The target is an RNA-binding protein from a Candidatus Diapherotrites archaeon, or possibly one domain of it.

Target sequence: MCKVLVGKIVAIDGEFAIVDFRIAQKKAINKIANARLNDFVMVKGNLILEVLEKRQGKEMIEAQLQLARTEKKAKKKA

Starting minibinder sequence: MSEEDLEMYRRSFRFRMRVLSMILEELEDPELKAEAEAVLEKLERAESAEEISESKAMELFDAYDDAMERIAEKDPDLVMKYALKAMEEEQ

In silico complex, binder last:
């Protein structure tokens, strides 16, 4: 199952954009969403799907980082 | 915080330090330069610190994002140029 992640556009290079997830950066396809610099976006696989409202995007990035750390700790105990 | 988590944050700070260092060589606006220099100094201290709290890390990510957004309002090409360059150097 491919997770949807939230990140921030930090660069645009043609049909691609660099999405910052705070602890990692990833190139993704911007052809459909056509997001702009500093937009918060939802990404599934390598495809940018839509632009989010700034406050929502910031909250979601922080929440997904915390969730990832919680899942890592649970996996370690199992 | 685990050693793996700490190194993850330190690596993220080093990336941001590289971007800011390059931008500061070309940035002319004195107020934006001062803000970028302050954020860079905070990142350097956090990167070399023995411990970093999650709340401090989030504070630094926010401060960096805010500074970069203000720079991008005046010179978005400058911001994108060095974000791309720093990304390429990690590969």

All structures and outcomes here are computed predictions, and real binding may differ.

## Mutant 1: E54H+A83R

In the starting design, the first lead, E54 in helix 3 formed a salt bridge with target R69, and A83 in helix 4 rested on target V10. For this mutant, we expected much weaker binding. R83 still touched V10, but H54 only grazed the target. The lost charge pair was a plausible cause, although the bulky arginine may have contributed.

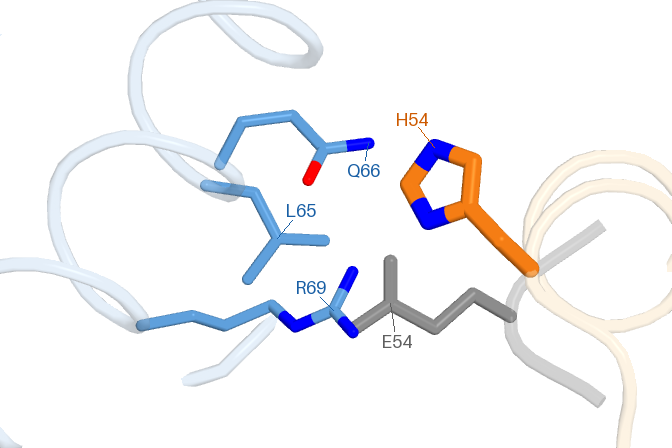
E54H near target L65, Q66 and R69, with the old side chain gray, the new one orange and target residues blue. In every panel, a dashed line is a polar contact in that particular model; only those that persist from model to model count as bonds in the text.

## Mutant 2: V79I+M87R

In helix 4, V79 touched target L37, while M87 lay across target I18, Q25 and K26. The mutant was predicted to bind less tightly than the current lead. I79 kept its contact, but R87 held only I18. A positive charge probably suited this lysine-bordered patch poorly.

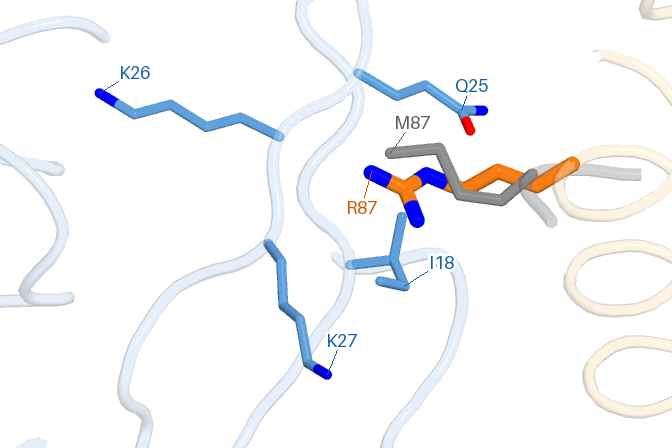
M87R with target I18, Q25, K26 and K27.

## Mutant 3: F15E+E54V

F15, in helix 1, packed against target Q25, and E54 paired with target R69. Predicted binding was far worse. No reliable placement of the binder emerged, so new contacts could not be read. Losing either the aromatic packing or the salt bridge could have been responsible.

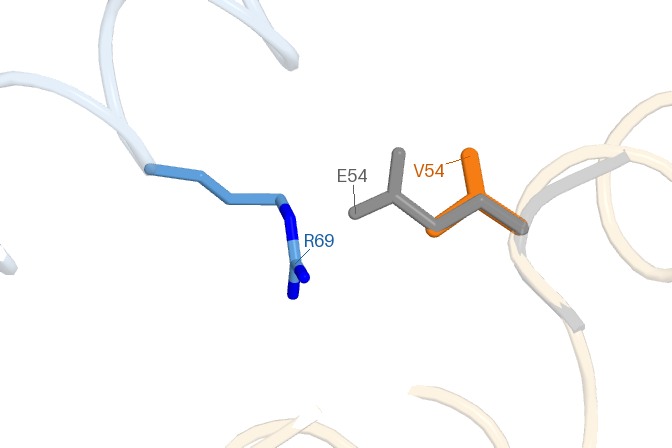
E54V near target R69, with the mutant overlaid on the earlier design's pose.

## Mutant 4: E54R+F61H+D66F

Along helix 3, E54 paired with target R69, F61 leaned on target R22, and D66 just brushed target K58. Together, the edits seemed to hurt modelled binding severely, and the binder's position was again uncertain. An arginine facing R69 would turn attraction into repulsion, though the other edits could share the blame.

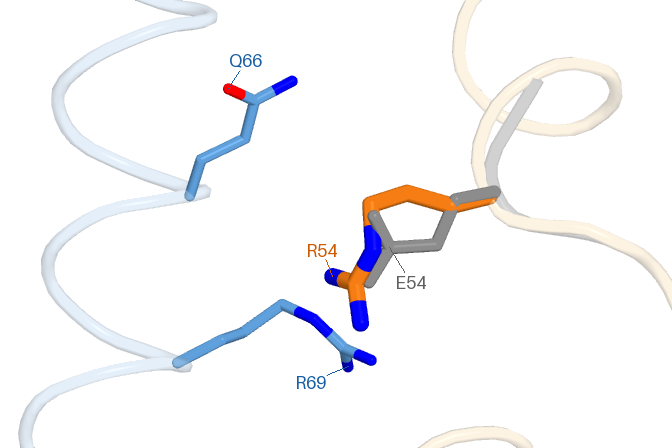
E54R near target Q66 and R69, superimposed on the earlier design's pose.

## Mutant 5: D62R+M80R

Binder D62 paired with target R22 but sat near the like-charged target E62. M80 packed against target A11, I12 and L37. We expected this mutant to bind far more weakly than the current lead. R62 formed a salt bridge with target E62, but R80 hardly touched its patch, and binder E69 lost target K8. The new charge pair apparently could not offset placing arginine on a hydrophobic surface.

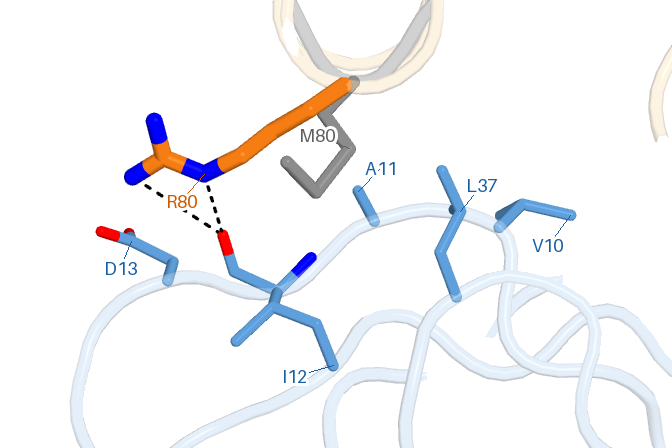
M80R with target V10, A11, I12, D13 and L37.

## Mutant 6: D5E+R16Y+A83S

In helix 1, D5 formed salt bridges with target R69 and K72, while R16 paired with target D20 and hydrogen-bonded to the backbone of target R22. A83 touched target V10. The mutant was predicted to bind more tightly and became the current lead.

E5 kept R69, S83 kept V10, and Y16 packed on D20 while hydrogen-bonding to D20 and R22. Tyrosine may have suited this site by engaging the acid without bringing a positive charge beside R22, but its contribution was not isolated.

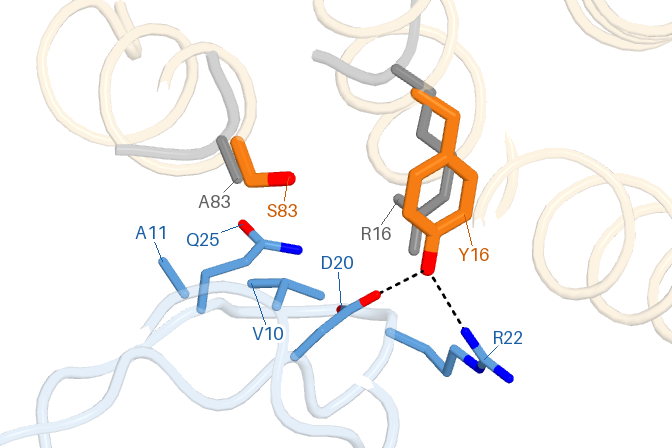
R16Y and A83S with target V10, A11, D20, R22 and Q25.

## Mutant 7: Y16N+E90I

Y16 engaged target D20 and R22, whereas E90, near the binder's C-terminus, only skimmed target Q25. Predicted binding was worse than the current lead's. I90 remained peripheral, and N16 made no lasting contact. Asparagine can form hydrogen bonds but was probably too short to reach.

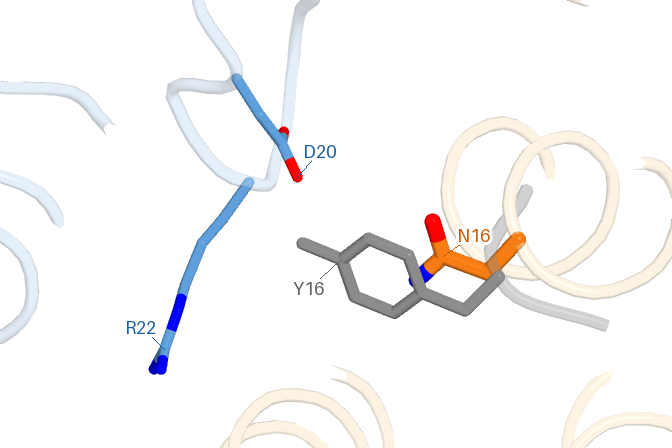
Y16N with target D20 and R22.

## Mutant 8: Y16V+M87A

These edits replaced Y16, which hydrogen-bonded to target D20 and R22, and M87, which covered target I18, Q25 and K26. They appeared to weaken modelled binding greatly, leaving no dependable binding arrangement. Both shortened a contacting side chain, so the binder probably lost support at both sites.

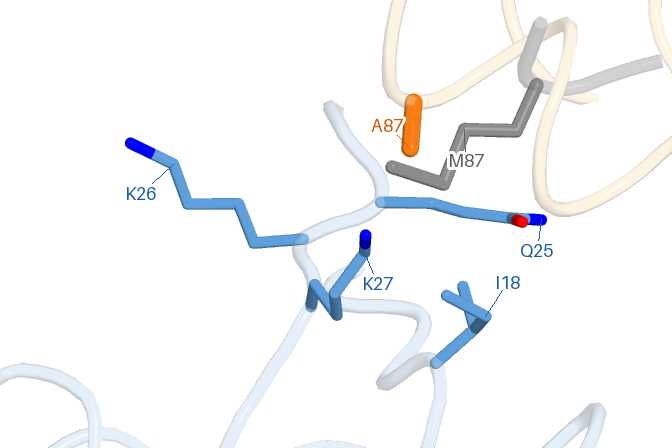
M87A with target I18, Q25, K26 and K27.

## Mutant 9: S12G+L84R

S12, in helix 1, hydrogen-bonded to the backbone of target R22, and L84, in helix 4, packed on target I18. We expected stronger binding from this mutant, which became the current lead.

G12 made little contact. R84 preserved the packing on I18 and added a hydrogen bond to the backbone of target I12. Arginine's aliphatic stem can stand in for leucine while its tip reaches a backbone carbonyl. This offered a likely explanation, although an effect of the glycine could not be excluded.

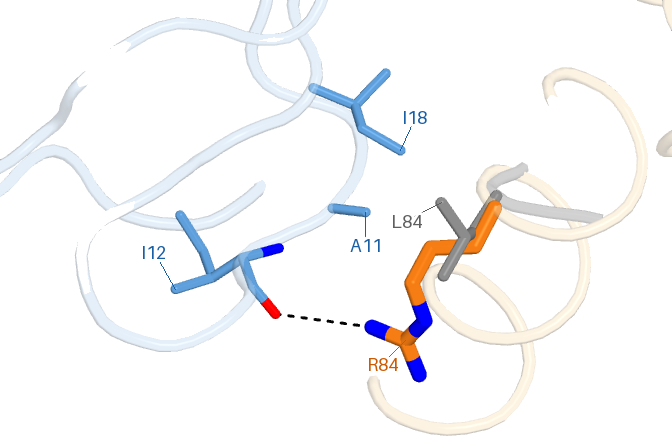
L84R with target A11, I12 and I18.

## Mutant 10: E54K+F61L

E54 now hydrogen-bonded to target Q66 as well as pairing with target R69, and F61 rested on target R22. The mutant was predicted to bind much less tightly than the current lead. K54 found no steady partner, L61 scarcely reached R22, and binder M58 lost target L65. Charge reversal and removal of the ring probably loosened helix 3.

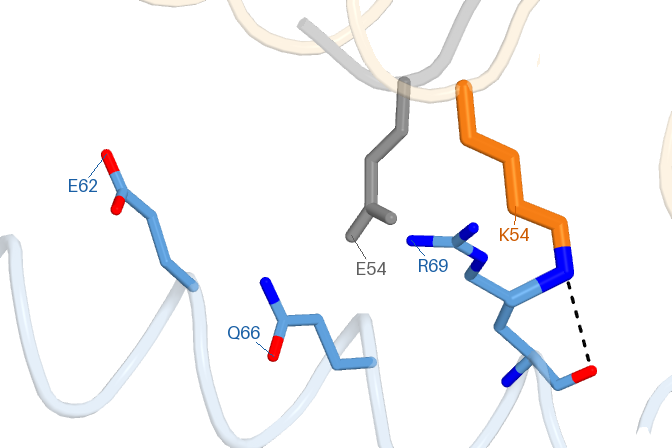
E54K with target E62, Q66 and R69.

## Mutant 11: F15L+M80L+S83N

F15 touched target Q25, M80 spanned target A11, I12 and L37, and S83 packed on target V10 and hydrogen-bonded to its backbone. In the prediction, this mutant bound worse. L15 and N83 preserved their predecessors' contacts, but L80 retained only L37, and binder R84 slipped off target I18. Branched leucine apparently lacked methionine's reach, so hydrophobicity alone seemed insufficient at position 80.

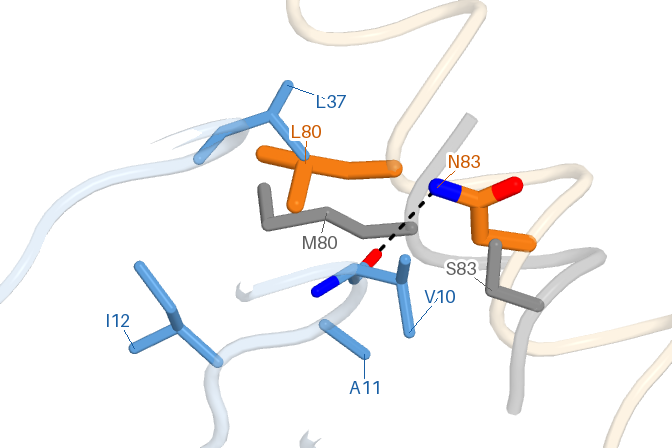
M80L and S83N with target V10, A11, I12 and L37.

## Mutant 12: E5N+M8N

Near the start of helix 1, E5 paired with target R69 and M8 packed on target I23. The edits seemed to make little difference to predicted binding, and the current lead was kept. N8 still touched I23, while N5 had no persistent contact. The salt bridge from position 5 appeared dispensable, perhaps because binder E54 also served R69.

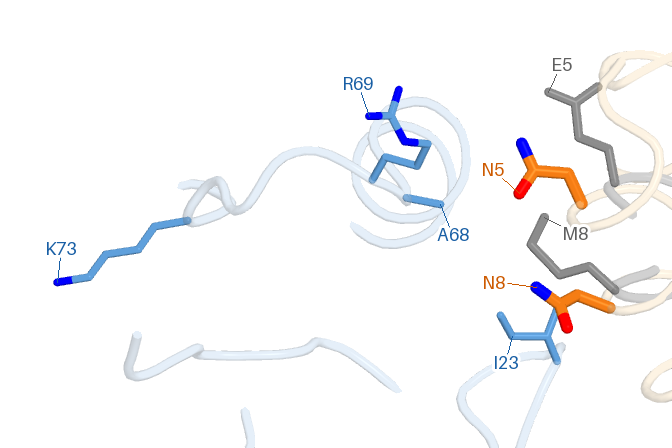
E5N and M8N with target I23, A68, R69 and K73.

## Mutant 13: Y16F+E69A

Y16 hydrogen-bonded to target D20 and packed on it and on target R22. Binder E69, in helix 3, formed salt bridges with target K8 and K54 and touched target N38. We expected far weaker binding than the current lead's, and the model could not place the binder with confidence. The tyrosine hydroxyl, the glutamate's charge or both may have been needed.

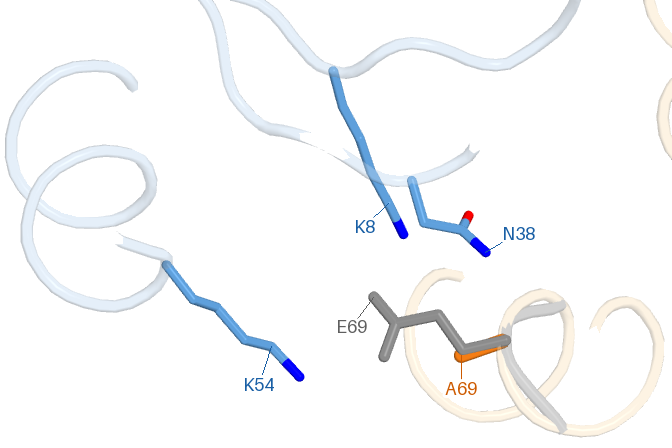
E69A with target K8, N38 and K54, shown on the earlier design's pose.

## Mutant 14: M87Y+E90Q

M87 lay on target I18, Q25 and K26, and E90 made only glancing contact with target Q25. The mutant was predicted to bind more tightly and became the current lead.

Y87 kept methionine's contacts and extended to target K27, while Q90 stayed marginal. A broad, uncharged ring can lie against the aliphatic parts of lysine and glutamine, making tyrosine the likelier contributor, though it was not tested alone.

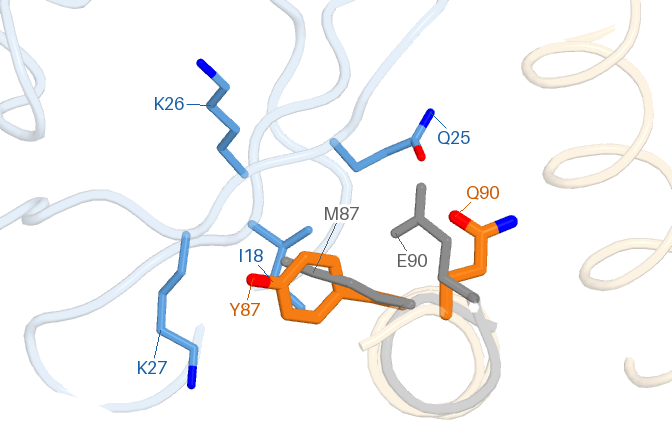
M87Y and E90Q with target I18, Q25, K26 and K27.

## Mutant 15: D66N+Y87W

D66 only brushed target K54, while Y87 covered target I18, Q25, K26 and K27. Modelled binding was about equal to that of the current lead, which was retained. N66 stayed at the fringe. W87 lost K26 but hydrogen-bonded to the backbone of Q25, suggesting that either large aromatic could serve.

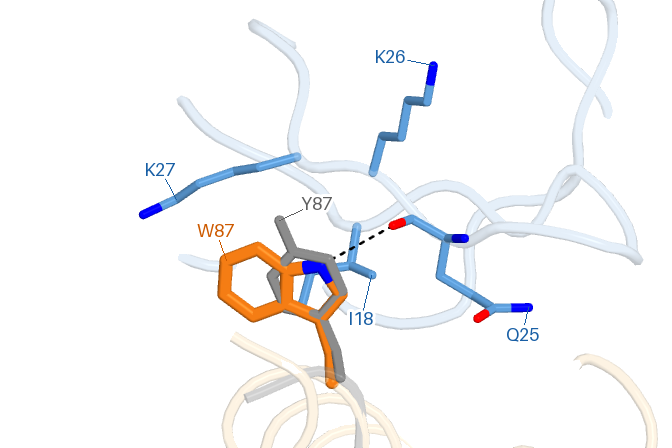
Y87W with target I18, Q25, K26 and K27.

## Mutant 16: E5R+D65E

E5 paired with target R69, and binder D65, in helix 3, formed salt bridges with target K8 and R22. The edits had no clear effect on predicted binding, so the current lead stood.

R5 sat near the like-charged R69 but hydrogen-bonded to the backbone of target L65. E65 kept its salt bridge to R22, lost the one to K8 and approached target D20. Nearby, binder D62 and D66 found new basic partners, so gains and losses may have cancelled.

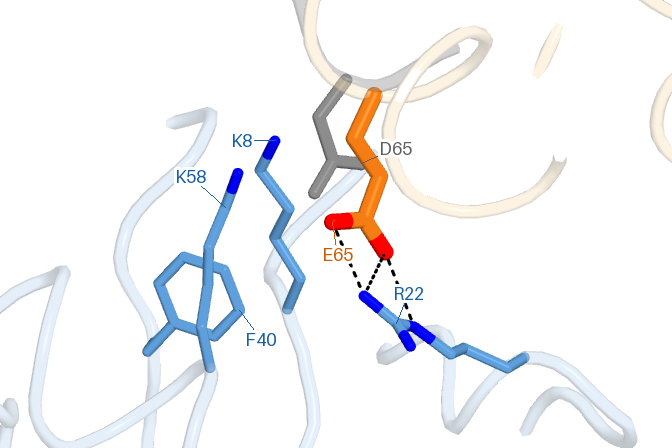
D65E with target K8, R22, F40 and K58.

## What the predictions favored

The best design was mutant 14, which carried D5E+S12G+R16Y+A83S+L84R+M87Y+E90Q and was predicted to bind far better than the starting design.

Final sequence: MSEEELEMYRRGFRFYMRVLSMILEELEDPELKAEAEAVLEKLERAESAEEISESKAMELFDAYDDAMERIAEKDPDLVMKYSRKAYEEQQ

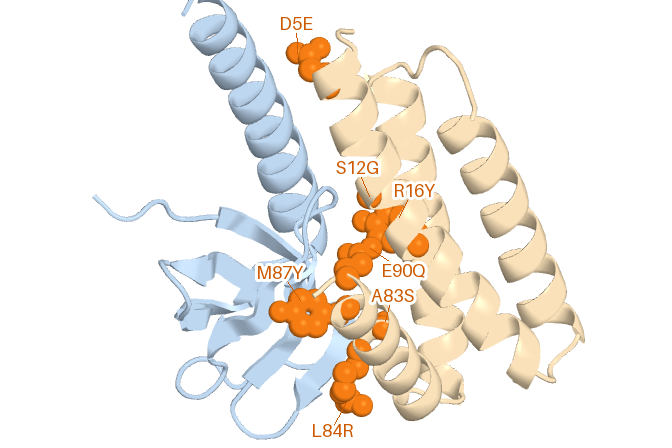
The final complex, with the target pale blue, the binder pale orange and side chains that differ from the start as orange spheres.

Because edits always came in groups, preferences at single positions remained inferences. Against the target's strands, the predictions favored methionine at binder position 80 to span A11, I12 and L37, a small residue at 83 over V10, arginine at 84 to reach the I12 backbone, and a large aromatic at 87 across I18 and the Q25 to K27 stretch.

Around target D20 and R22, they favored tyrosine at binder position 16 and retaining phenylalanine at 61. The target's basic residues were best met by acids: binder E54 opposite R69, D65 between K8 and R22, and E69 between K8 and K54. Binder positions 5, 8, 66 and 90 looked more forgiving.

The edits to avoid were those that removed the acid at binder position 54 or 69, took away the reach or hydroxyl of Y16, shortened the side chain at 80 or 87, or put arginine at either of those two packing positions.